The nanobody covered a patch of the restriction alleviation protein Lar made of β-strands and nearby loops, where nonpolar side chains lay among polar and acidic ones. All structures and binding effects described here were computed from models of the complex, and none was measured.

Target sequence: MAFAVARTPDEALLYAELAPCEDCGALATEWKQGLTSVDGELAISYLAACPGCGAGRELLFGMPAQETAPGPFPTFGGEEPSEIFDAGQWLEIADNAARDVPIDDAAEAGRRLALARAAVDEVVKFIPAGEHAVPDDAFWTEQGSRLRAGEPGRFRLERLLVVRDSYRGDA

Starting nanobody: QLQLVESGGGLVQAGGSMRLSCAASGSISGYIMGWHRQAPGKQRELVAAIWGGETFYDDSVKGRFTISRDNTKNTVYLQMNSLKVEDTAVYYCARMWYDGSGLQYYWGQGTQVTVSS

Here is the predicted structure of the unmutated complex.
């Protein structure tokens, strides 16, 4: 299998919107989803023109076993953990989503807290049944490993569940 | 039991147009649906595929062929324009999906398309 699978369009777009342009570092938000063939295998493509320098950008993901039914944002996947973000990256996504949530925009606040909660759920998916912390092999990026090394206690199950529940957005 | 029944094939002059249909006896939603073709003495090749709202076309047909589907009728279409003699082949509809061992296929019986010069 040559390509990591993005489990849903929400996961793929999140990945794409966080990926800096290799030429200029700019982030793109206008991605076109497509279907392509590489060496005789179908893959899902995301195409954009870099807003900073105009370079063509392409991201490729493997085909999921079945198309996920549409759902409210965010819908990142089922019980299986992500193949495209490691546990540390998901926790950082949660932190960023929860940072500076606007008090004067209830719709945006709701979206940010839903994203933060869903991202913590993605960290929890890396913990095997009966275990109490995210295992070492759930950290495969420099970014994720750095967060684990600096704040290892944050990857314990009980801590993650408390944090996730704090993002409910109760009135 | 799923059945895929192709129709719309026949004889057409070069430069002409033809529309193929593939009626499925069951749901096609959530699957990759595709058209393949096999010319005499050649291997079967993927011509076009549709998955969700996304489409793929082989370079030899891009801009001339259009795949579409109607999920309420469980039917996939292939609109073929600007036909060339080299488009002559048996065209097969396929339902395709990935499982743990790779890409899987359920094939229709095929329909002949013959493009005369």
């Amino acid at each position: 299998m040559a390509f990591a699978v993005a489990r849903t369009p929400d996961e793929a777009l999140l990945y794409a919107e966080l990926a800096p342009c290799e030429d200029c570092g700019a982030l793109a938000t206008e991605w076109k989803q497509g279907l392509t063939s590489v060496d005789g295998e179908l893959a899902i493509s995301y195409l954009a023109a870099c807003p900073g320098c105009g370079a063509g950008r392409e991201l490729l993901f493997g085909m999921p076993a079945q198309e996920t039914a549409p759902g409210p944002f965010p819908t990142f996947g089922g019980e299986e953990p992500s193949e495209i973000f490691d546990a540390g990256q998901w926790l950082e996504i949660a932190d960023n989503a929860a940072r500076d949530v606007p008090i004067d925009d209830a719709a945006e606040a709701g979206r940010r807290l839903a994203l933060a909660r869903a991202a913590v759920d993605e960290v929890v998916k890396f913990i095997p049944a009966g275990e109490h912390a995210v295992p070492d092999d759930a950290f495969w990026t420099e970014q994720g490993s750095r967060l684990r090394a600096g704040e290892p206690g944050r990857f314990r199950l009980e801590r993650l569940l408390v944090v996730r529940d704090s993002y409910r957005g109760d009135a | 039991q799923l059945q895929l029944v192709e129709s719309g094939g026949g004889l057409v002059q070069a430069g002409g147009s033809m529309r193929l249909s593939c009626a499925a006896s069951g749901s096609i939603s959530g699957y990759i649906m595709g058209w393949h073709r096999q010319a005499p003495g050649k291997q079967r090749e993927l011509v076009a595929a549709i998955w969700g709202g996304e489409t793929f076309y082989d370079d030899s047909v891009k801009g001339r062929f259009t795949i579409s589907r109607d999920n309420t009728k469980n039917t996939v279409y292939l609109q073929m324009n600007s036909l060339k003699v080299e488009d002559t082949a048996v065209y097969y509809c396929a339902r395709m999906w990935y499982d743990g061992s790779g890409l899987q296929y359920y094939w229709g019986q095929g329909t002949q398309v013959t493009v005369s010069s």

Numbering runs sequentially along each chain and follows no antibody scheme. At the start, the binder's CDR2 lay against the strands, with Glu54 on target Gln33 and Gly34, Phe56 on target Leu35, Thr36 and Ser37, and Trp51 spanning target Ile44, Met63 and Glu67. Ile32 in CDR1 and Tyr98 in CDR3 both met target Leu42 and Met63. Each mutant carried a substitution in the template, meaning the best nanobody so far.

Glu54Tyr, in CDR2, was predicted to leave binding about the same. The tyrosine kept the glutamate's contacts with target Gln33 and Gly34, reached target Leu35 and Ile44, and formed a hydrogen bond with target Tyr46. Binder Thr55 also gained a backbone-to-backbone hydrogen bond with target Leu35. Why these additions brought no benefit was unclear, and the starting design remained the template.

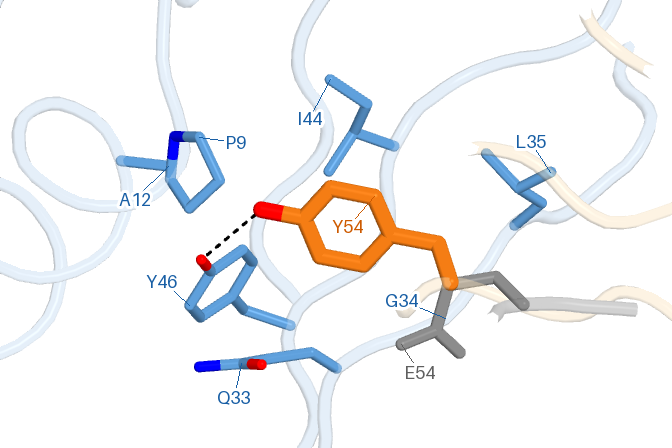
Glu54Tyr, with the old side chain in gray, the new one in orange, and target residues including Gln33, Gly34, Leu35, Ile44 and Tyr46 in blue. Here and below, any dashes link polar atoms that lie close in one sampled model; the text counts only contacts that most of the models share.

Glu54Leu was predicted to boost binding greatly. Leucine rested on target Gln33 and Gly34 just as glutamate had, so the difference probably lay in the chemistry of the contact. A carboxylate is costly to strip of water when no positive charge compensates, whereas leucine can lie over the shallow surface at a glycine without that cost. This mutant became the template.

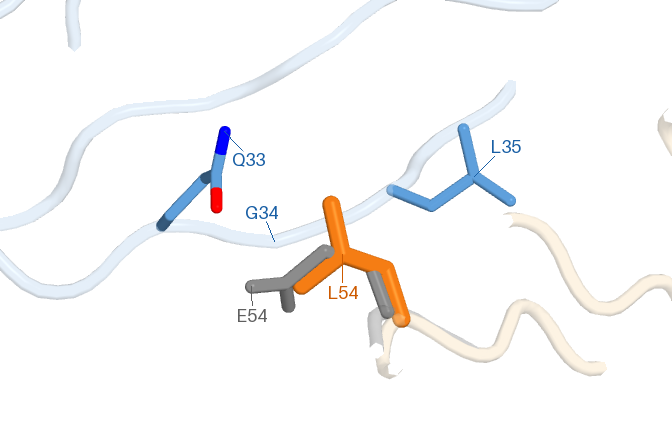
Glu54Leu beside target Gln33, Gly34 and Leu35.

With Ile32Ala, in CDR1, the modelled interaction got stronger. Isoleucine had pressed against target Leu42 and Met63, which alanine only grazed. Elsewhere, binder Tyr31 settled on target Ala65 and Gln66 and the binder's framework Leu46 met target Leu42, although binder Tyr98 lost its hydrogen bond to the backbone of that leucine. Removing bulk may have let neighbouring parts of the nanobody sit closer. Ala32 was carried forward with Leu54.

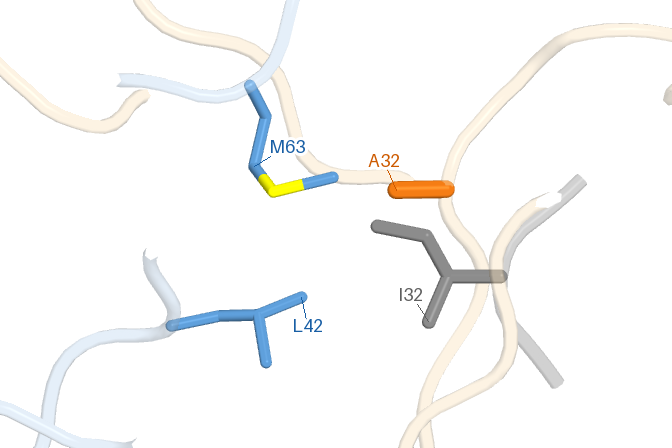
Ile32Ala with target Leu42 and Met63.

Ala32Val was expected to hurt. Valine made firmer contact with target Leu42, but binder Tyr31 came away from target Ala65 and Gln66, and binder Trp51 from target Leu35. Together with the isoleucine result, this suggested that a β-branched side chain here propped the surfaces apart. The template kept alanine.

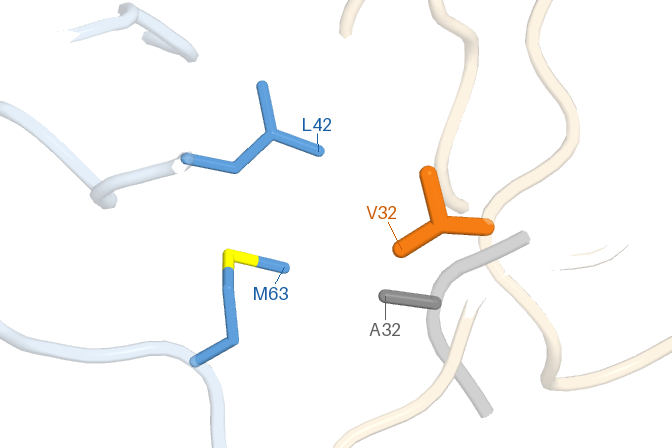
Ala32Val with target Leu42 and Met63.

Phe56Ser, in CDR2, was predicted to diminish binding. In the template, the ring stretched across target Leu35, Thr36, Ser37 and Leu42. Serine reached only Leu35, and binder Leu46 also lost touch with target Leu42. A short polar side chain apparently left too much of the strand surface uncovered, and the substitution was not kept.

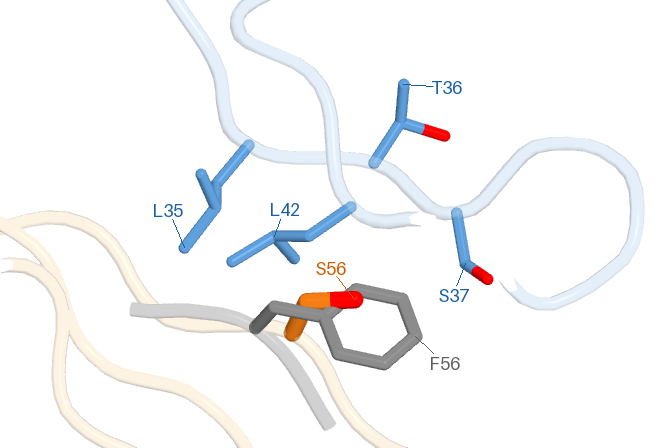
Phe56Ser against target Leu35, Thr36, Ser37 and Leu42.

Ile50Trp, also in CDR2, was predicted to be tolerated, with no real gain. Both side chains merely brushed target Leu35, so the larger ring seemed to add little to the interface. Binder Tyr98 recovered its hydrogen bond to the backbone of target Leu42 without evident benefit. The template was unchanged.

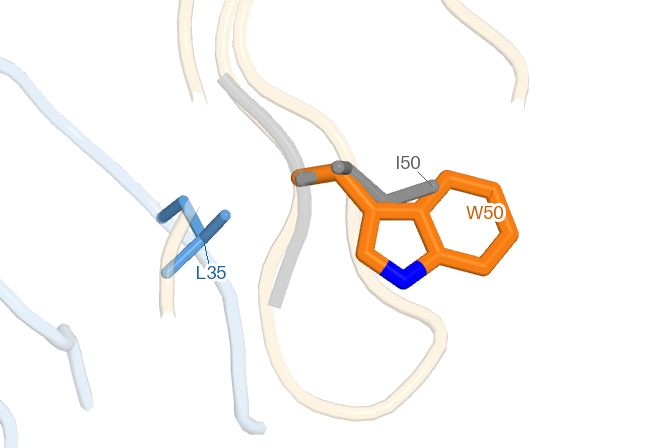
Ile50Trp near target Leu35.

For Ser29Arg, in CDR1, the prediction was neutral. Both residues formed a hydrogen bond to target Gln66 through their own backbone, a contact that needs no particular side chain, and the arginine's charge found no partner. Ser29 stayed.

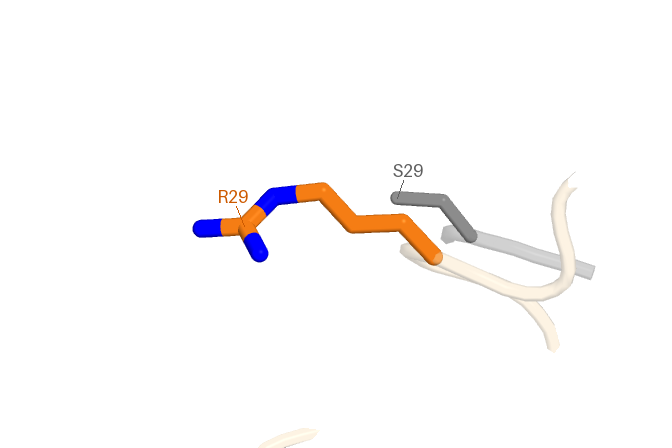
Ser29Arg, with no target residue close enough to be drawn.

Phe56Ala was predicted to be harmful. Like serine, alanine kept contact with target Leu35 and gave up target Thr36, Ser37 and Leu42. Since a small nonpolar residue also fell short, lost reach explained both mutants better than the polarity of serine did. The template retained phenylalanine.

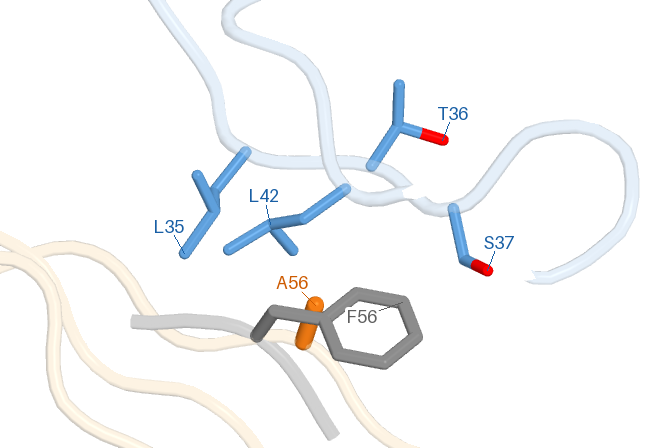
Phe56Ala against target Leu35, Thr36, Ser37 and Leu42.

Tyr98Arg, in CDR3, was predicted to be advantageous. In the template, tyrosine lay against target Ala2, Phe3, Val5, Gly62 and Met63 and shared a backbone-to-backbone hydrogen bond with Met63. Arginine preserved that bond and the packing against Ala2 and Val5, and added a salt bridge to target Glu41. Binder Ala32 now rested on target Met63 and binder Arg95 formed a hydrogen bond to the backbone of target Ala65, while binder Tyr31 lost contact with that alanine. Arginine probably suited this mixed surface because its aliphatic stem could pack while its charged tip reached the acid. This mutant became the template.

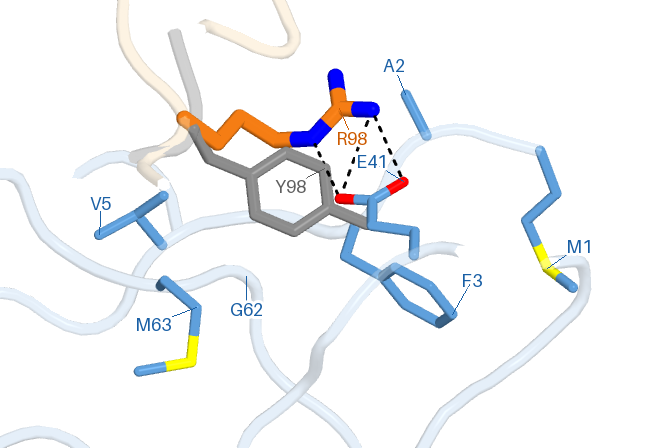
Tyr98Arg among target residues including Ala2, Phe3, Val5, Glu41 and Met63.

Leu54Ile made the modelled interaction much weaker. Leucine by now touched target Leu35 as well as Gln33 and Gly34, and isoleucine touched the same residues. The losses were elsewhere: binder Ala32 left target Met63, binder Arg95 lost its bond to target Ala65, and binder Arg98 left target Ala2. Isoleucine branches closer to the backbone and may have shifted how the nanobody sat, which would mean that nonpolar character alone was insufficient. Leu54 was retained.

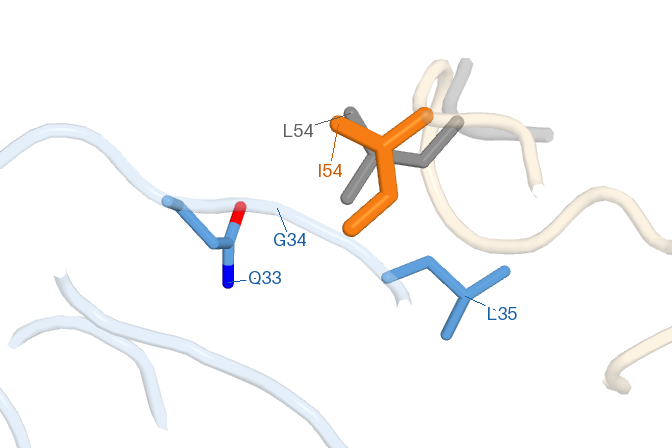
Leu54Ile beside target Gln33, Gly34 and Leu35.

Met96Val, in CDR3, was predicted to be damaging. Valine still touched target Leu42, and binder Leu103 gained contact with target Met63. However, binder Ala32 parted from target Met63, binder Phe56 from target Leu42, and binder Arg95 from the backbone of target Ala65. The longer, more flexible methionine may have met Leu42 without disturbing these other contacts, and it stayed in the template.

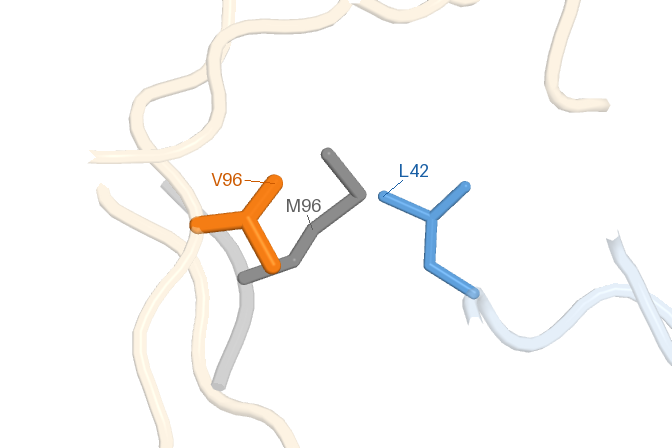
Met96Val next to target Leu42.

Arg95Gly, in CDR3, was expected to hurt badly. Arginine had donated a hydrogen bond to the backbone of target Ala65, whereas glycine made no lasting contact with the target. CDR1 loosened too, as binder Ser29 and Tyr31 lost target Gln66 and binder Ala32 lost target Met63. A new salt bridge between binder Arg98 and target Glu83 did not compensate. Arg95 appeared to help hold the nanobody against this target loop, and it was kept.

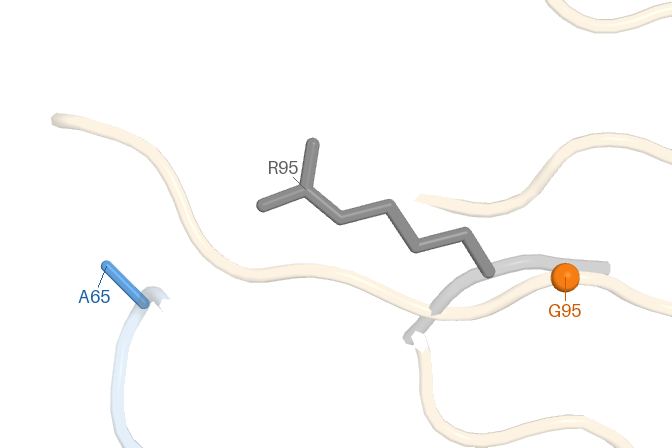
Arg95Gly near target Ala65.

Phe56Met was predicted to be harmless, though no improvement. Methionine covered target Leu35, Thr36, Ser37 and Leu42 as the ring had, which suggested that a long nonpolar side chain could serve without being aromatic. The template did not change.

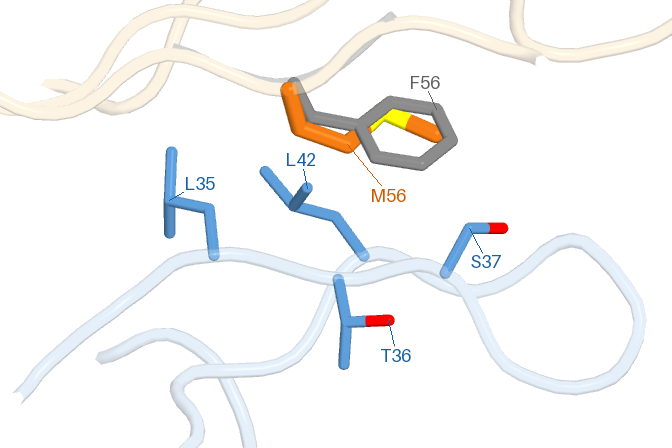
Phe56Met against target Leu35, Thr36, Ser37 and Leu42.

Arg95Phe was predicted to diminish binding sharply. The ring could not replace the hydrogen bond to target Ala65 and found no stable contact of its own. Binder Ala32 lost target Met63, and binder Trp97 lost target Ala65. Binder Arg98 exchanged its contact with target Ala2 for a hydrogen bond to the backbone of target Phe3 and a salt bridge with target Glu83. With both glycine and a bulky residue faring poorly, arginine's long reach and hydrogen-bonding tip seemed to be what mattered. The mutant was set aside.

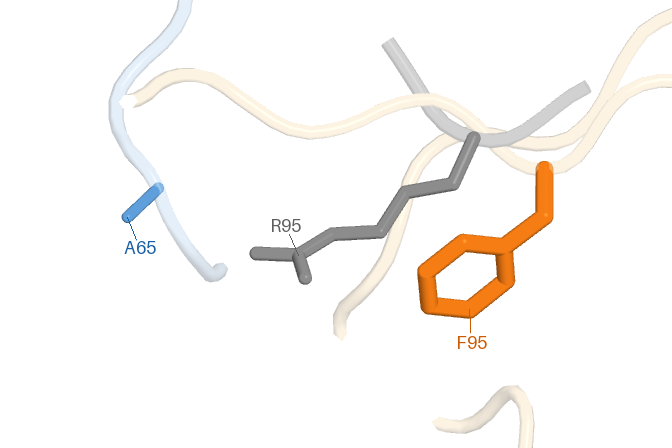
Arg95Phe near target Ala65.

After Phe56Tyr, the modelled interaction was about as strong as before. Tyrosine lay over the same target residues, Leu35, Thr36, Ser37 and Leu42, and its hydroxyl added no hydrogen bond to the target. This again pointed to coverage as the requirement at this position. Phe56 remained.

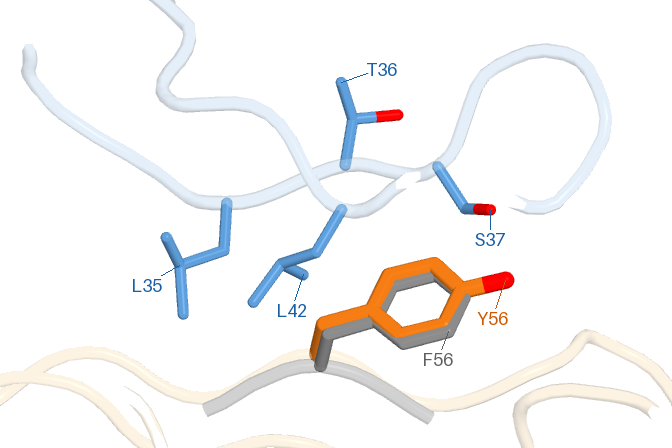
Phe56Tyr against target Leu35, Thr36, Ser37 and Leu42.

Leu54Arg was predicted to be severely damaging. Arginine kept the contacts with target Gln33, Gly34 and Leu35 and even added a hydrogen bond to the Gln33 backbone, while binder Ala32 lost target Met63. The contacts alone did not explain so large a drop. As with glutamate, partly burying a charge against this strand may have been costly. The template kept leucine.

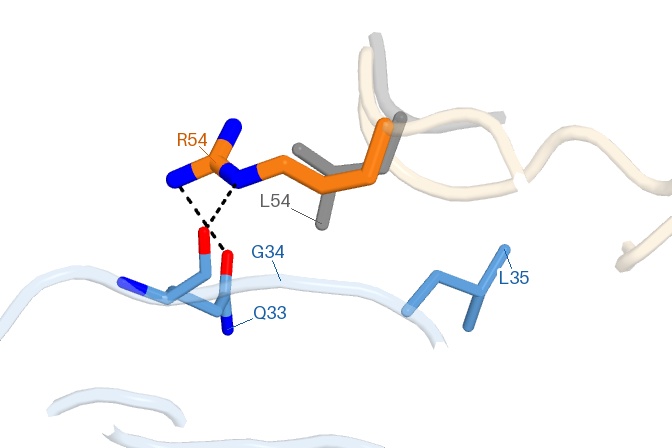
Leu54Arg beside target Gln33, Gly34 and Leu35.

Ser29Asp was expected neither to help nor to hurt. The hydrogen bond from the binder's backbone to target Gln66 persisted. Neutral, positive and negative side chains had all behaved alike here, consistent with a position that engaged the target only through its main chain. Serine was left in place.

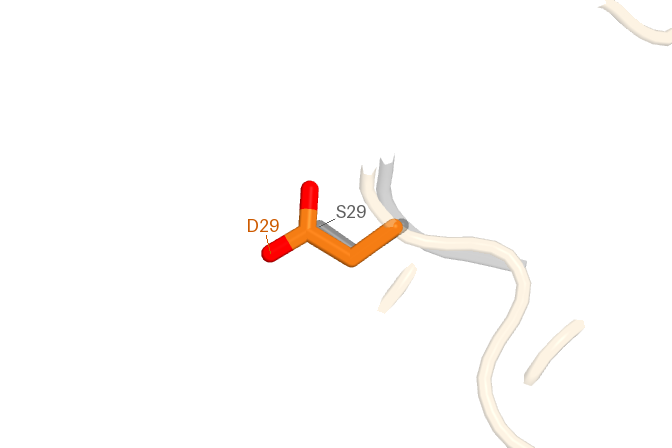
Ser29Asp, with no target residue near enough to be shown.

The best design overall was Ile32Ala + Glu54Leu + Tyr98Arg. It was predicted to bind far better than the starting nanobody, and its interface was modelled with confidence.

Final nanobody: QLQLVESGGGLVQAGGSMRLSCAASGSISGYAMGWHRQAPGKQRELVAAIWGGLTFYDDSVKGRFTISRDNTKNTVYLQMNSLKVEDTAVYYCARMWRDGSGLQYYWGQGTQVTVSS

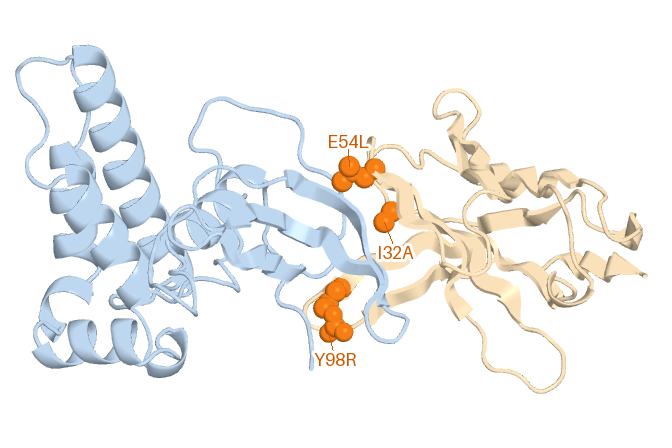
The whole final complex, with the target in pale blue, the binder in pale orange, and the side chains changed by Ile32Ala + Glu54Leu + Tyr98Arg as orange spheres.

On the target's strands, the predictions favored well-fitted nonpolar cover from CDR2. Binder position 54 did best with leucine, well ahead of charged residues, tyrosine and even isoleucine. Position 56 needed enough size to span target Leu35 to Ser37 and reach Leu42, which phenylalanine, tyrosine and methionine all supplied. Binder Trp51 bridged the strands and the adjacent loop, although it was never varied.

In CDR3, the predictions favored arginine at 95 for a hydrogen bond to the backbone of target Ala65, methionine over valine at 96 against target Leu42, and arginine at 98 to pair with target Glu41. In CDR1 they favored a small residue, alanine, at 32. Binder positions 29 and 50 accepted the substitutions tried. The choices to avoid in the binder were β-branched residues at 32, 54 and 96, a charge at 54, a small side chain at 56, and the loss of arginine at 95.